# A minibinder against a bacterial cyclophilin-like protein

The starting design was an 80-residue helical minibinder, set against a bacterial cyclophilin-like domain-containing protein. Nothing was measured at the bench: all structures and effects on binding were computed.

Target sequence: MVSEMQIKFTSNGKTMQATLESNNAAKHFYQLLPLTLKVEDFANAEKIATLPEKLNLQGLPAGTDADAGDITYYAPWGNLALFYKQQSYANGLIKLGKITGDSQFFKSLGQADVTIEPL

Starting binder sequence: NSKNFTAGELQKVADKIVEAEEMSEANKLLKKFFEEAGDNERKKEQFLALLKEKKEKIKDEDKKDMAQYIIDAALKYMAQ

This is the structural model for those sequences.
């Protein structure tokens, strides 16, 4: 379910807008913003960064799959996971939202800090 | 160029990865293993089999899910 919560990623002079889901984890993530994070590549498919606290998972499914452009949370390690390739169903993976533009945007992240803020 | 891993070395690396408490730690160990294994496809397959064995022995539901996520990551590195 798509919500009214709009956010913006900024890194190395580039920006990308995203729309968050209306679930409890996405609402909790939104309340943590703004954030500045260092991301690293995981498995040649996603960028990861640890969040400052664990998100509220009440009422969410056990897991999900993900597509390129998806913003997710991996609950067992408490990290943000920003996909630029497809991920098969994984327990503990929670969808937070999706970017509105080029699904490959996240692939370019990592040289500079990533700032995430509400619009 | 590839390292010729002993069975003991494979076990030790697999243990460290499934016991990792942070994704960054698991990621560092996975990257290092696949860089050192190079084109040694037999050792990569043996490593994957070890990860699967260790996952099956895990009782803690969250740790078992983490082990499966690591197995998925290893498969992605092998597909490169």
């Amino acid at each position: 379910m798509v919500s009214e919560m709009q956010i913006k990623f900024t890194s190395n002079g580039k920006t990308m807008q995203a729309t968050l889901e209306s679930n409890n984890a996405a609402k909790h993530f939104y309340q943590l913003l703004p954030l500045t994070l260092k991301v690293e590549d995981f498995a040649n498919a996603e960028k990861i960064a640890t969040l400052p606290e664990k998100l509220n998972l009440q009422g969410l499914p056990a897991g999900t799959d993900a597509d390129a452009g998806d913003i997710t949370y991996y609950a067992p390690w408490g990290n943000l996971a920003l996909f630029y390739k497809q991920q098969s169903y994984a327990n503990g993976l929670i969808k937070l939202g999706k970017i509105t533009g080029d699904s490959q945007f996240f692939k370019s992240l990592g040289q500079a800090d990533v700032t995430i803020e509400p619009l | 160029n590839s390292k010729n891993f002993t069975a003991g070395e494979l076990q030790k690396v697999a243990d460290k990865i499934v016991e990792a408490e942070e994704m960054s730690e698991a990621n560092k160990l996975l990257k290092k293993f696949f860089e050192e294994a190079g084109d040694n496809e037999r050792k990569k397959e043996q490593f994957l089999a070890l990860l699967k064995e260790k996952k099956e022995k895990i009782k803690d539901e969250d740790k078992k899910d983490m082990a499966q996520y690591i197995i998925d990551a290893a498969l992605k590195y092998m597909a490169q």

The binder rested on its second and fourth helices. From helix 2, M23 lay against target I48, W77 and N79, while S24, N27 and K31 formed hydrogen bonds along target E40 and D41. From helix 4, M66 and I70 leaned on target W77, and Y69 sat among target F42, Y74, W77 and A90, hydrogen bonding to target E46. Farther along, binder K76 and Y77 met the target loop containing A43.

1. Adding M23Q and F47V to the binder was predicted to tighten binding. Glutamine at position 23 kept methionine's contacts with target I48 and W77, reached F42, and turned simple packing against N79 into a hydrogen bond. Binder A26 and L30 lost their packing, and position 47, in helix 3, had no lasting target contact before or after. An amide plausibly suited this partly polar site, but the effects of the two mutations could not be separated. Both were carried forward in the current lead.

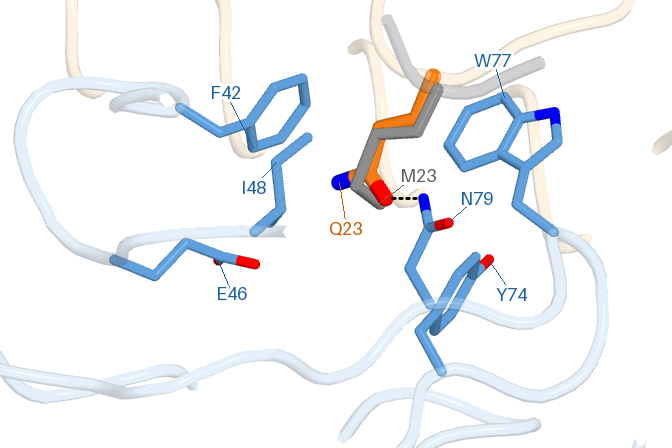
M23Q is shown with target F42, I48, W77 and N79, with the old side chain gray, the new one orange and the target residues blue. Dashes in these pictures mark polar contacts in a single prediction; the text counts only contacts that most of the models share.

2. E22R appeared detrimental to predicted binding and was dropped. The glutamate, in a binder loop, had only grazed target W77, and arginine grazed T50 as well. Elsewhere, the current lead's hydrogen bonds from binder N27 to target E40 and from binder D72 to target Q87 disappeared, suggesting an indirect cost.

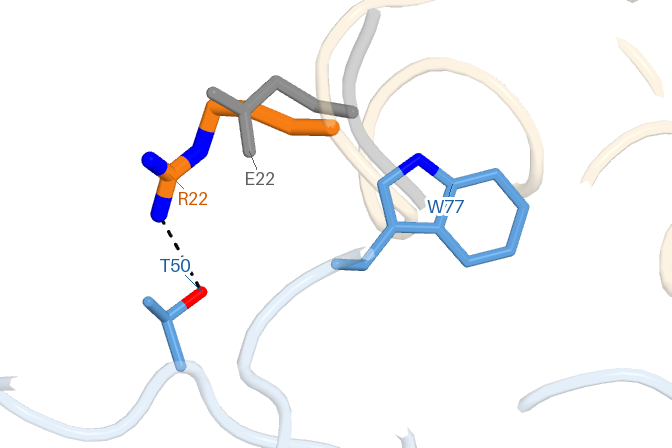
E22R is shown beside target T50 and W77.

3. If E21A and Y69I were introduced, binding was expected to weaken greatly. Binder E21, a loop residue, had merely brushed target W77, whereas Y69 had packed against target F42, Y74 and A90 and hydrogen bonded to E46. The variant could not be placed reliably on the target and was set aside. Losing the tyrosine's ring and hydroxyl seemed the likelier cause, although the paired mutations left this unproven.

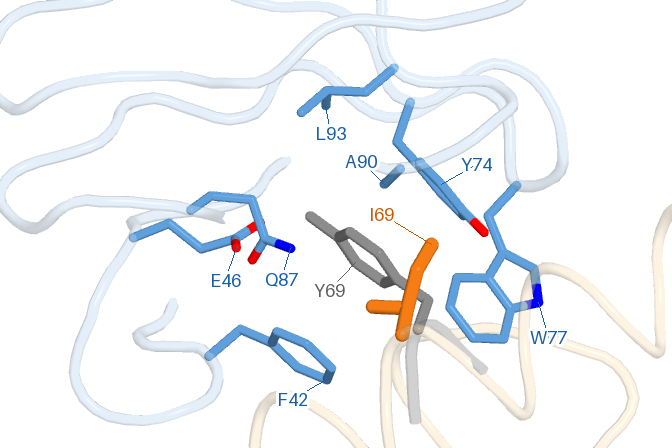
Y69I is laid onto the earlier design's pose, among target F42, E46, Y74 and A90.

4. Carrying N27P and Y77L, the modelled complex appeared far less stable than the current lead, and neither mutation was kept. Proline touched target F42 and W77 but lacked asparagine's hydrogen bonds to E40 and the D41 backbone. Leucine preserved tyrosine's packing against target A43 and N44 but not its bond to the A43 backbone. Binder Q23 also lost most of its contacts, perhaps because proline distorted helix 2, though either mutation could have contributed.

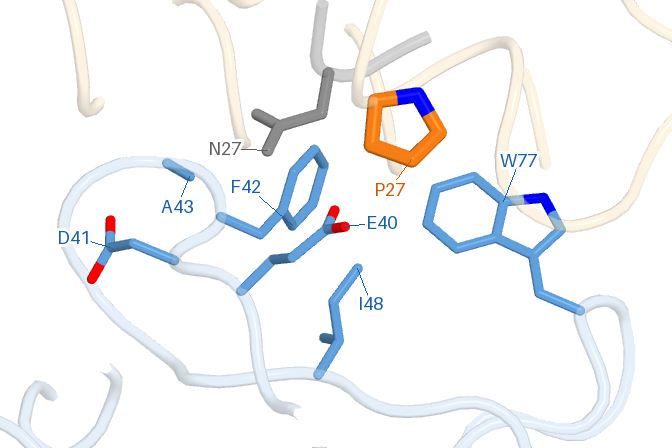
N27P is shown with target E40, D41, F42 and W77.

5. Adding K76M was predicted to make binding much weaker, so lysine stayed. In helix 4 it had rested on target A43 and A45 and hydrogen bonded to Q87. Methionine touched target A43 and K85 instead, and binder D72 also let go of target Q87. The lysine's charged tip probably supported a small polar network that a thioether could not maintain.

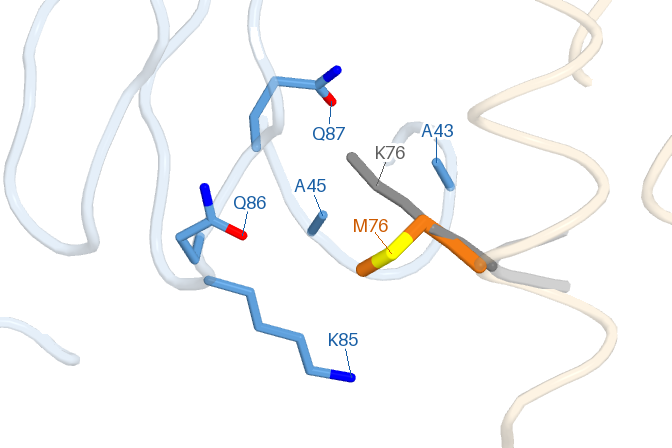
K76M is shown with target A43, A45, K85 and Q87.

6. Y69M appeared severely detrimental to computed binding and was rejected. No dependable arrangement of the complex emerged, so new contacts could not be read. This mutation isolated position 69, and suggested that a flexible hydrophobic chain could not replace a ring set against target F42 and Y74 with a hydroxyl available to E46.

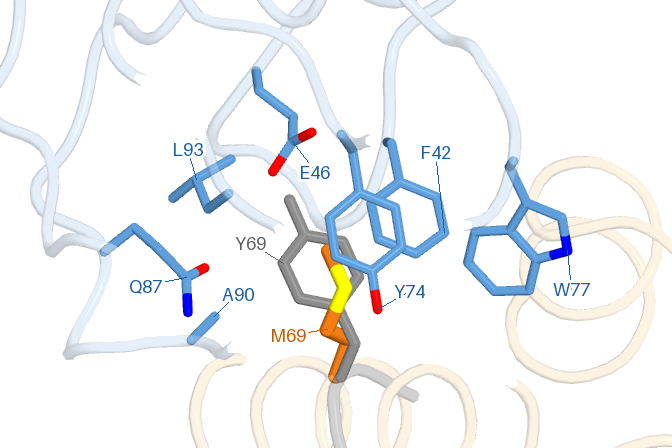
Y69M is overlaid on the earlier design's pose, near target F42, E46 and Y74.

7. If I70W was introduced, binding was expected to fall sharply, and the current lead stood. Isoleucine had packed against target W77. Tryptophan reached F42 too, but binder N27 lost its hydrogen bond to target E40. The bulky indole may have disturbed the seating of the neighbouring helix.

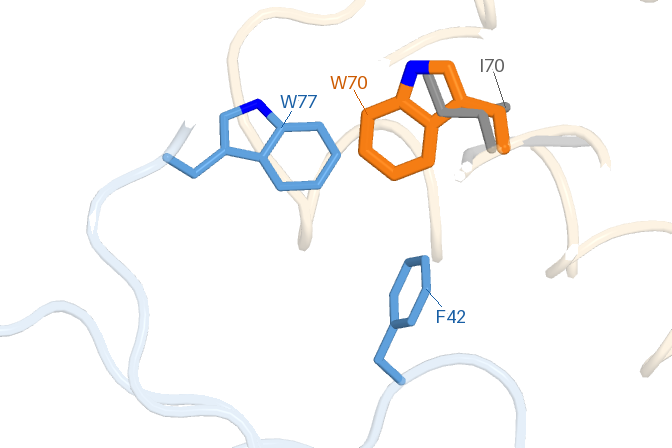
I70W is shown against target F42 and W77.

8. Carrying I70G, the complex was predicted to be far less stable than the current lead, and the variant was discarded. Its position on the target was uncertain. Glycine removed the side chain that had met target W77 and may also have loosened helix 4. Together with I70W, this pointed to a need for moderate hydrophobic bulk.

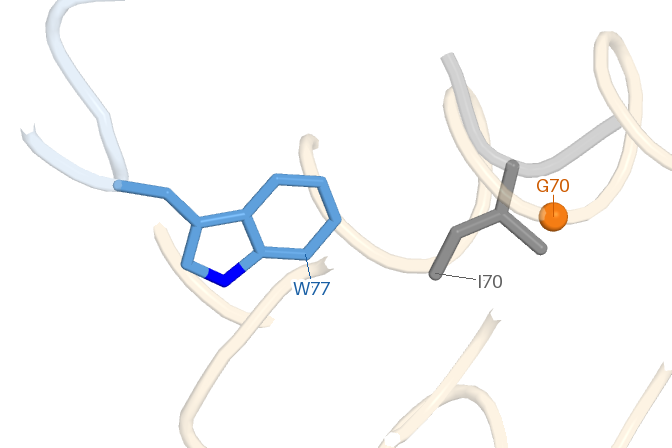
I70G is placed on the earlier design's pose, beside target W77.

9. Adding M66Y was computed to weaken binding greatly, and it was not retained. Methionine, in helix 4, had covered target P76 and W77, while tyrosine held only W77. Binder I70 also left target W77, and binder N27 lost its bond to target E40. A rigid ring seemingly fitted this loop less well than a flexible chain.

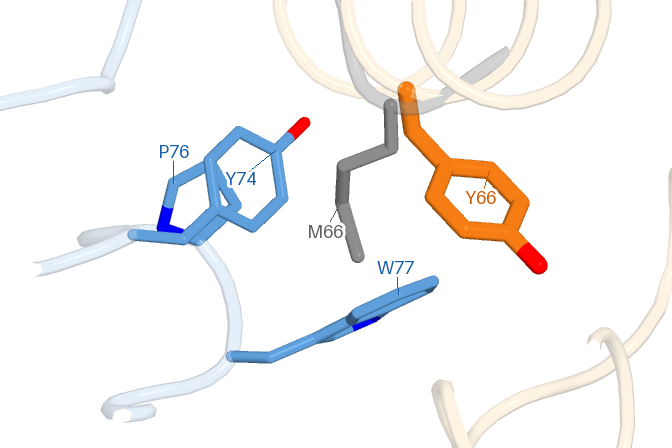
M66Y is shown with target Y74, P76 and W77.

10. M66R appeared beneficial to predicted binding. Arginine preserved methionine's packing against target P76 and W77 and added a hydrogen bond to the P76 backbone. Binder A26 regained target W77, and binder Y69 settled against target E46. The long, flexible stem probably did methionine's job while the guanidinium group engaged a backbone carbonyl. The mutation joined the current lead.

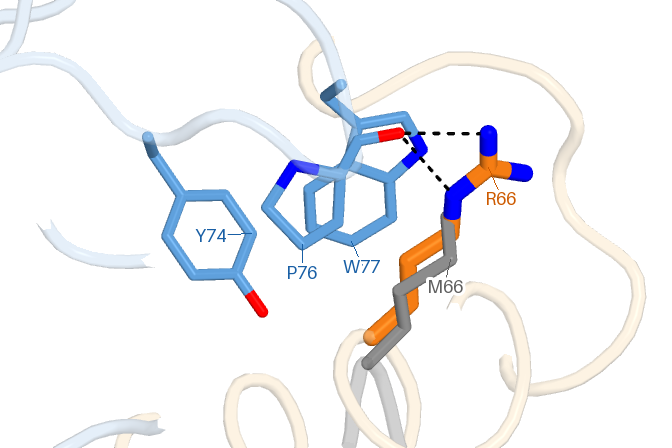
M66R is shown with target Y74, P76 and W77.

11. If N27D and Y69W were introduced, much weaker binding was predicted, and both were dropped. Aspartate stayed on target F42 but lost the bonds to E40 and D41, as expected of an acidic side chain lacking asparagine's donor group. Tryptophan spread onto target W77, F83, Q87 and L93 but gave up the bond to E46. Broader packing apparently did not offset the polar losses, though neither mutation could be blamed alone.

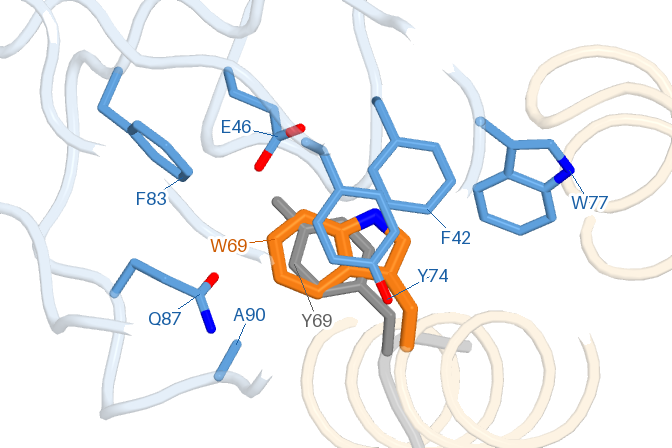
Y69W is shown among target F42, E46, Y74, W77 and F83.

12. Carrying I17L, the modelled complex appeared more stable than the current lead, and this variant took its place. Position 17, in helix 1, made no persistent target contact with either side chain. Binder L30 regained target F42 and binder K31 bonded to the target D41 backbone, while binder Y77 lost its bond to target A43 and its contact with N44. Repacking within the binder may have seated helix 2 more favorably.

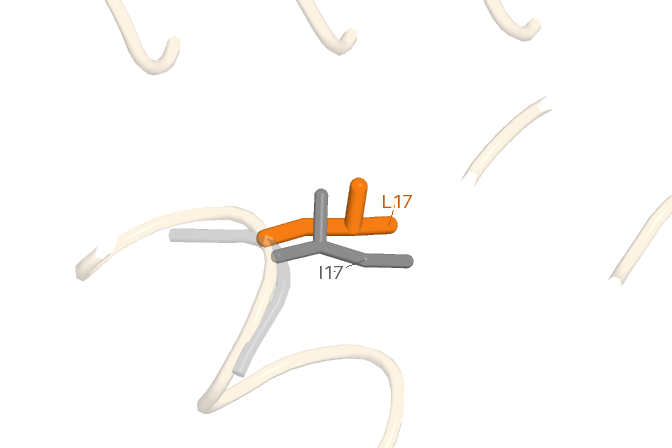
I17L is shown with no target residue close enough to be drawn.

13. Adding N27L was expected to make binding far weaker, so asparagine remained. Leucine lay against target E40 and F42 but could not reproduce the hydrogen bonds to E40 and D41. Binder S24, L30 and K31 lost contacts too, despite gains at binder A20, Q23 and D62. This single mutation suggested that the edge of the target strand needed a hydrogen bond donor.

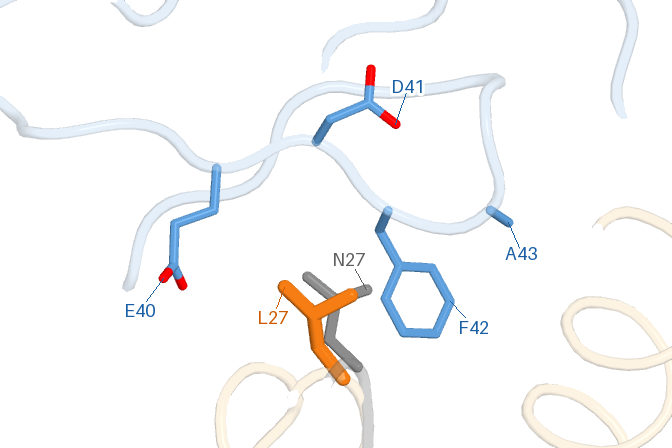
N27L is shown beside target E40, D41 and F42.

14. Q23Y appeared strongly detrimental to predicted binding and was rejected. Tyrosine extended to target E40, A49 and T50, forming hydrogen bonds with T50. However, glutamine's bond to target N79 and contact with F42 vanished, as did the bond from binder S24 to target E40. The contacts did not clearly explain so large a penalty, though the ring may have been too bulky.

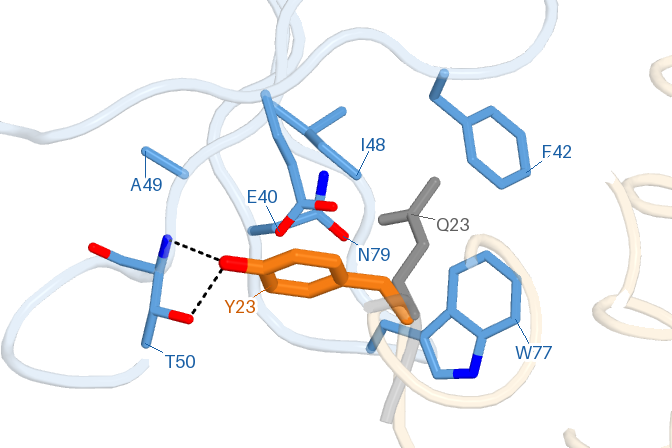
Q23Y is shown with target E40, I48, T50, W77 and N79.

15. If R66V and A73F were introduced, binding was predicted to weaken markedly, and neither was kept. Valine still touched target P76 and W77 but lacked arginine's backbone bond. Farther along helix 4, phenylalanine added target A43 and E46 to alanine's contact with F42. Binder S24, K31 and D65 each lost a hydrogen bond. Shorter reach at position 66, crowding at 73, or both could have been responsible.

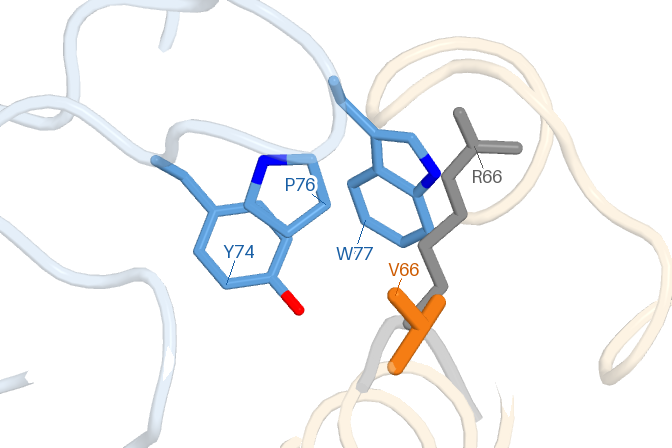
R66V is shown with target Y74, P76 and W77.

16. Carrying E22K, the computed complex appeared about as stable as the current lead, which was retained. Lysine, like glutamate, only skimmed target W77, and binder S24 lost its bond to target E40 at no evident cost. Charge reversal alone was therefore unlikely to explain the earlier result with arginine.

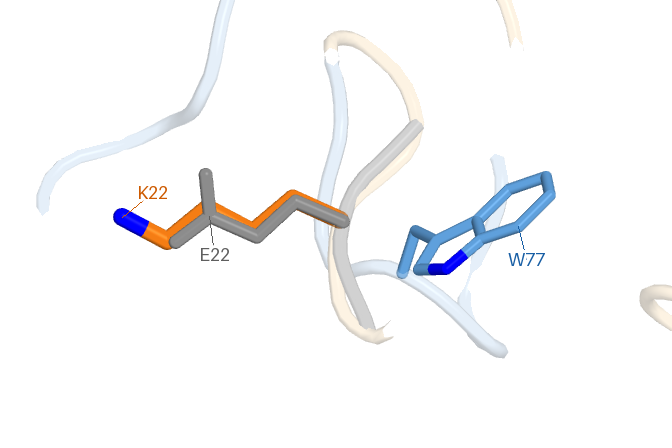
E22K is shown beside target W77.

The best design overall carried I17L, M23Q, F47V and M66R. Its predicted binding was far better than that of the starting design, and its interface was modelled with confidence.

Final binder sequence: NSKNFTAGELQKVADKLVEAEEQSEANKLLKKFFEEAGDNERKKEQVLALLKEKKEKIKDEDKKDRAQYIIDAALKYMAQ

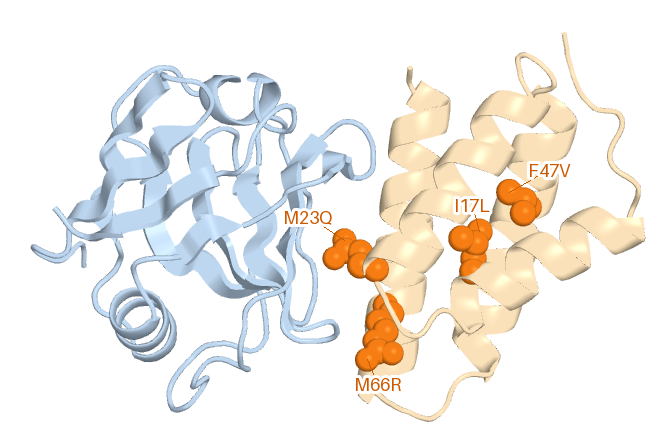
The whole final complex is shown with the target pale blue, the binder pale orange and the side chains that differ from the start as orange spheres.

The predictions favored a binder that covered target F42 and W77 and surrounded them with well-placed hydrogen bonds. On helix 2, this meant asparagine at 27 for target E40 and the D41 backbone, and probably glutamine at 23 for target N79, with binder A26 and L30 supplying packing. On helix 4, it meant a long, flexible donor at 66 for the target P76 backbone, tyrosine at 69 for the aromatic patch and target E46, a medium-sized hydrophobic residue at 70, and lysine at 76 for target Q87. Away from the interface, leucine was preferred to isoleucine at binder position 17.

The predictions disfavored large aromatic residues at binder positions 23, 66 and 70, glycine at 70, and removal of the hydrogen bonding groups at 27, 69 and 76. Variants that touched more of the target with a larger ring, while giving up established hydrogen bonds, were consistently predicted to bind less well.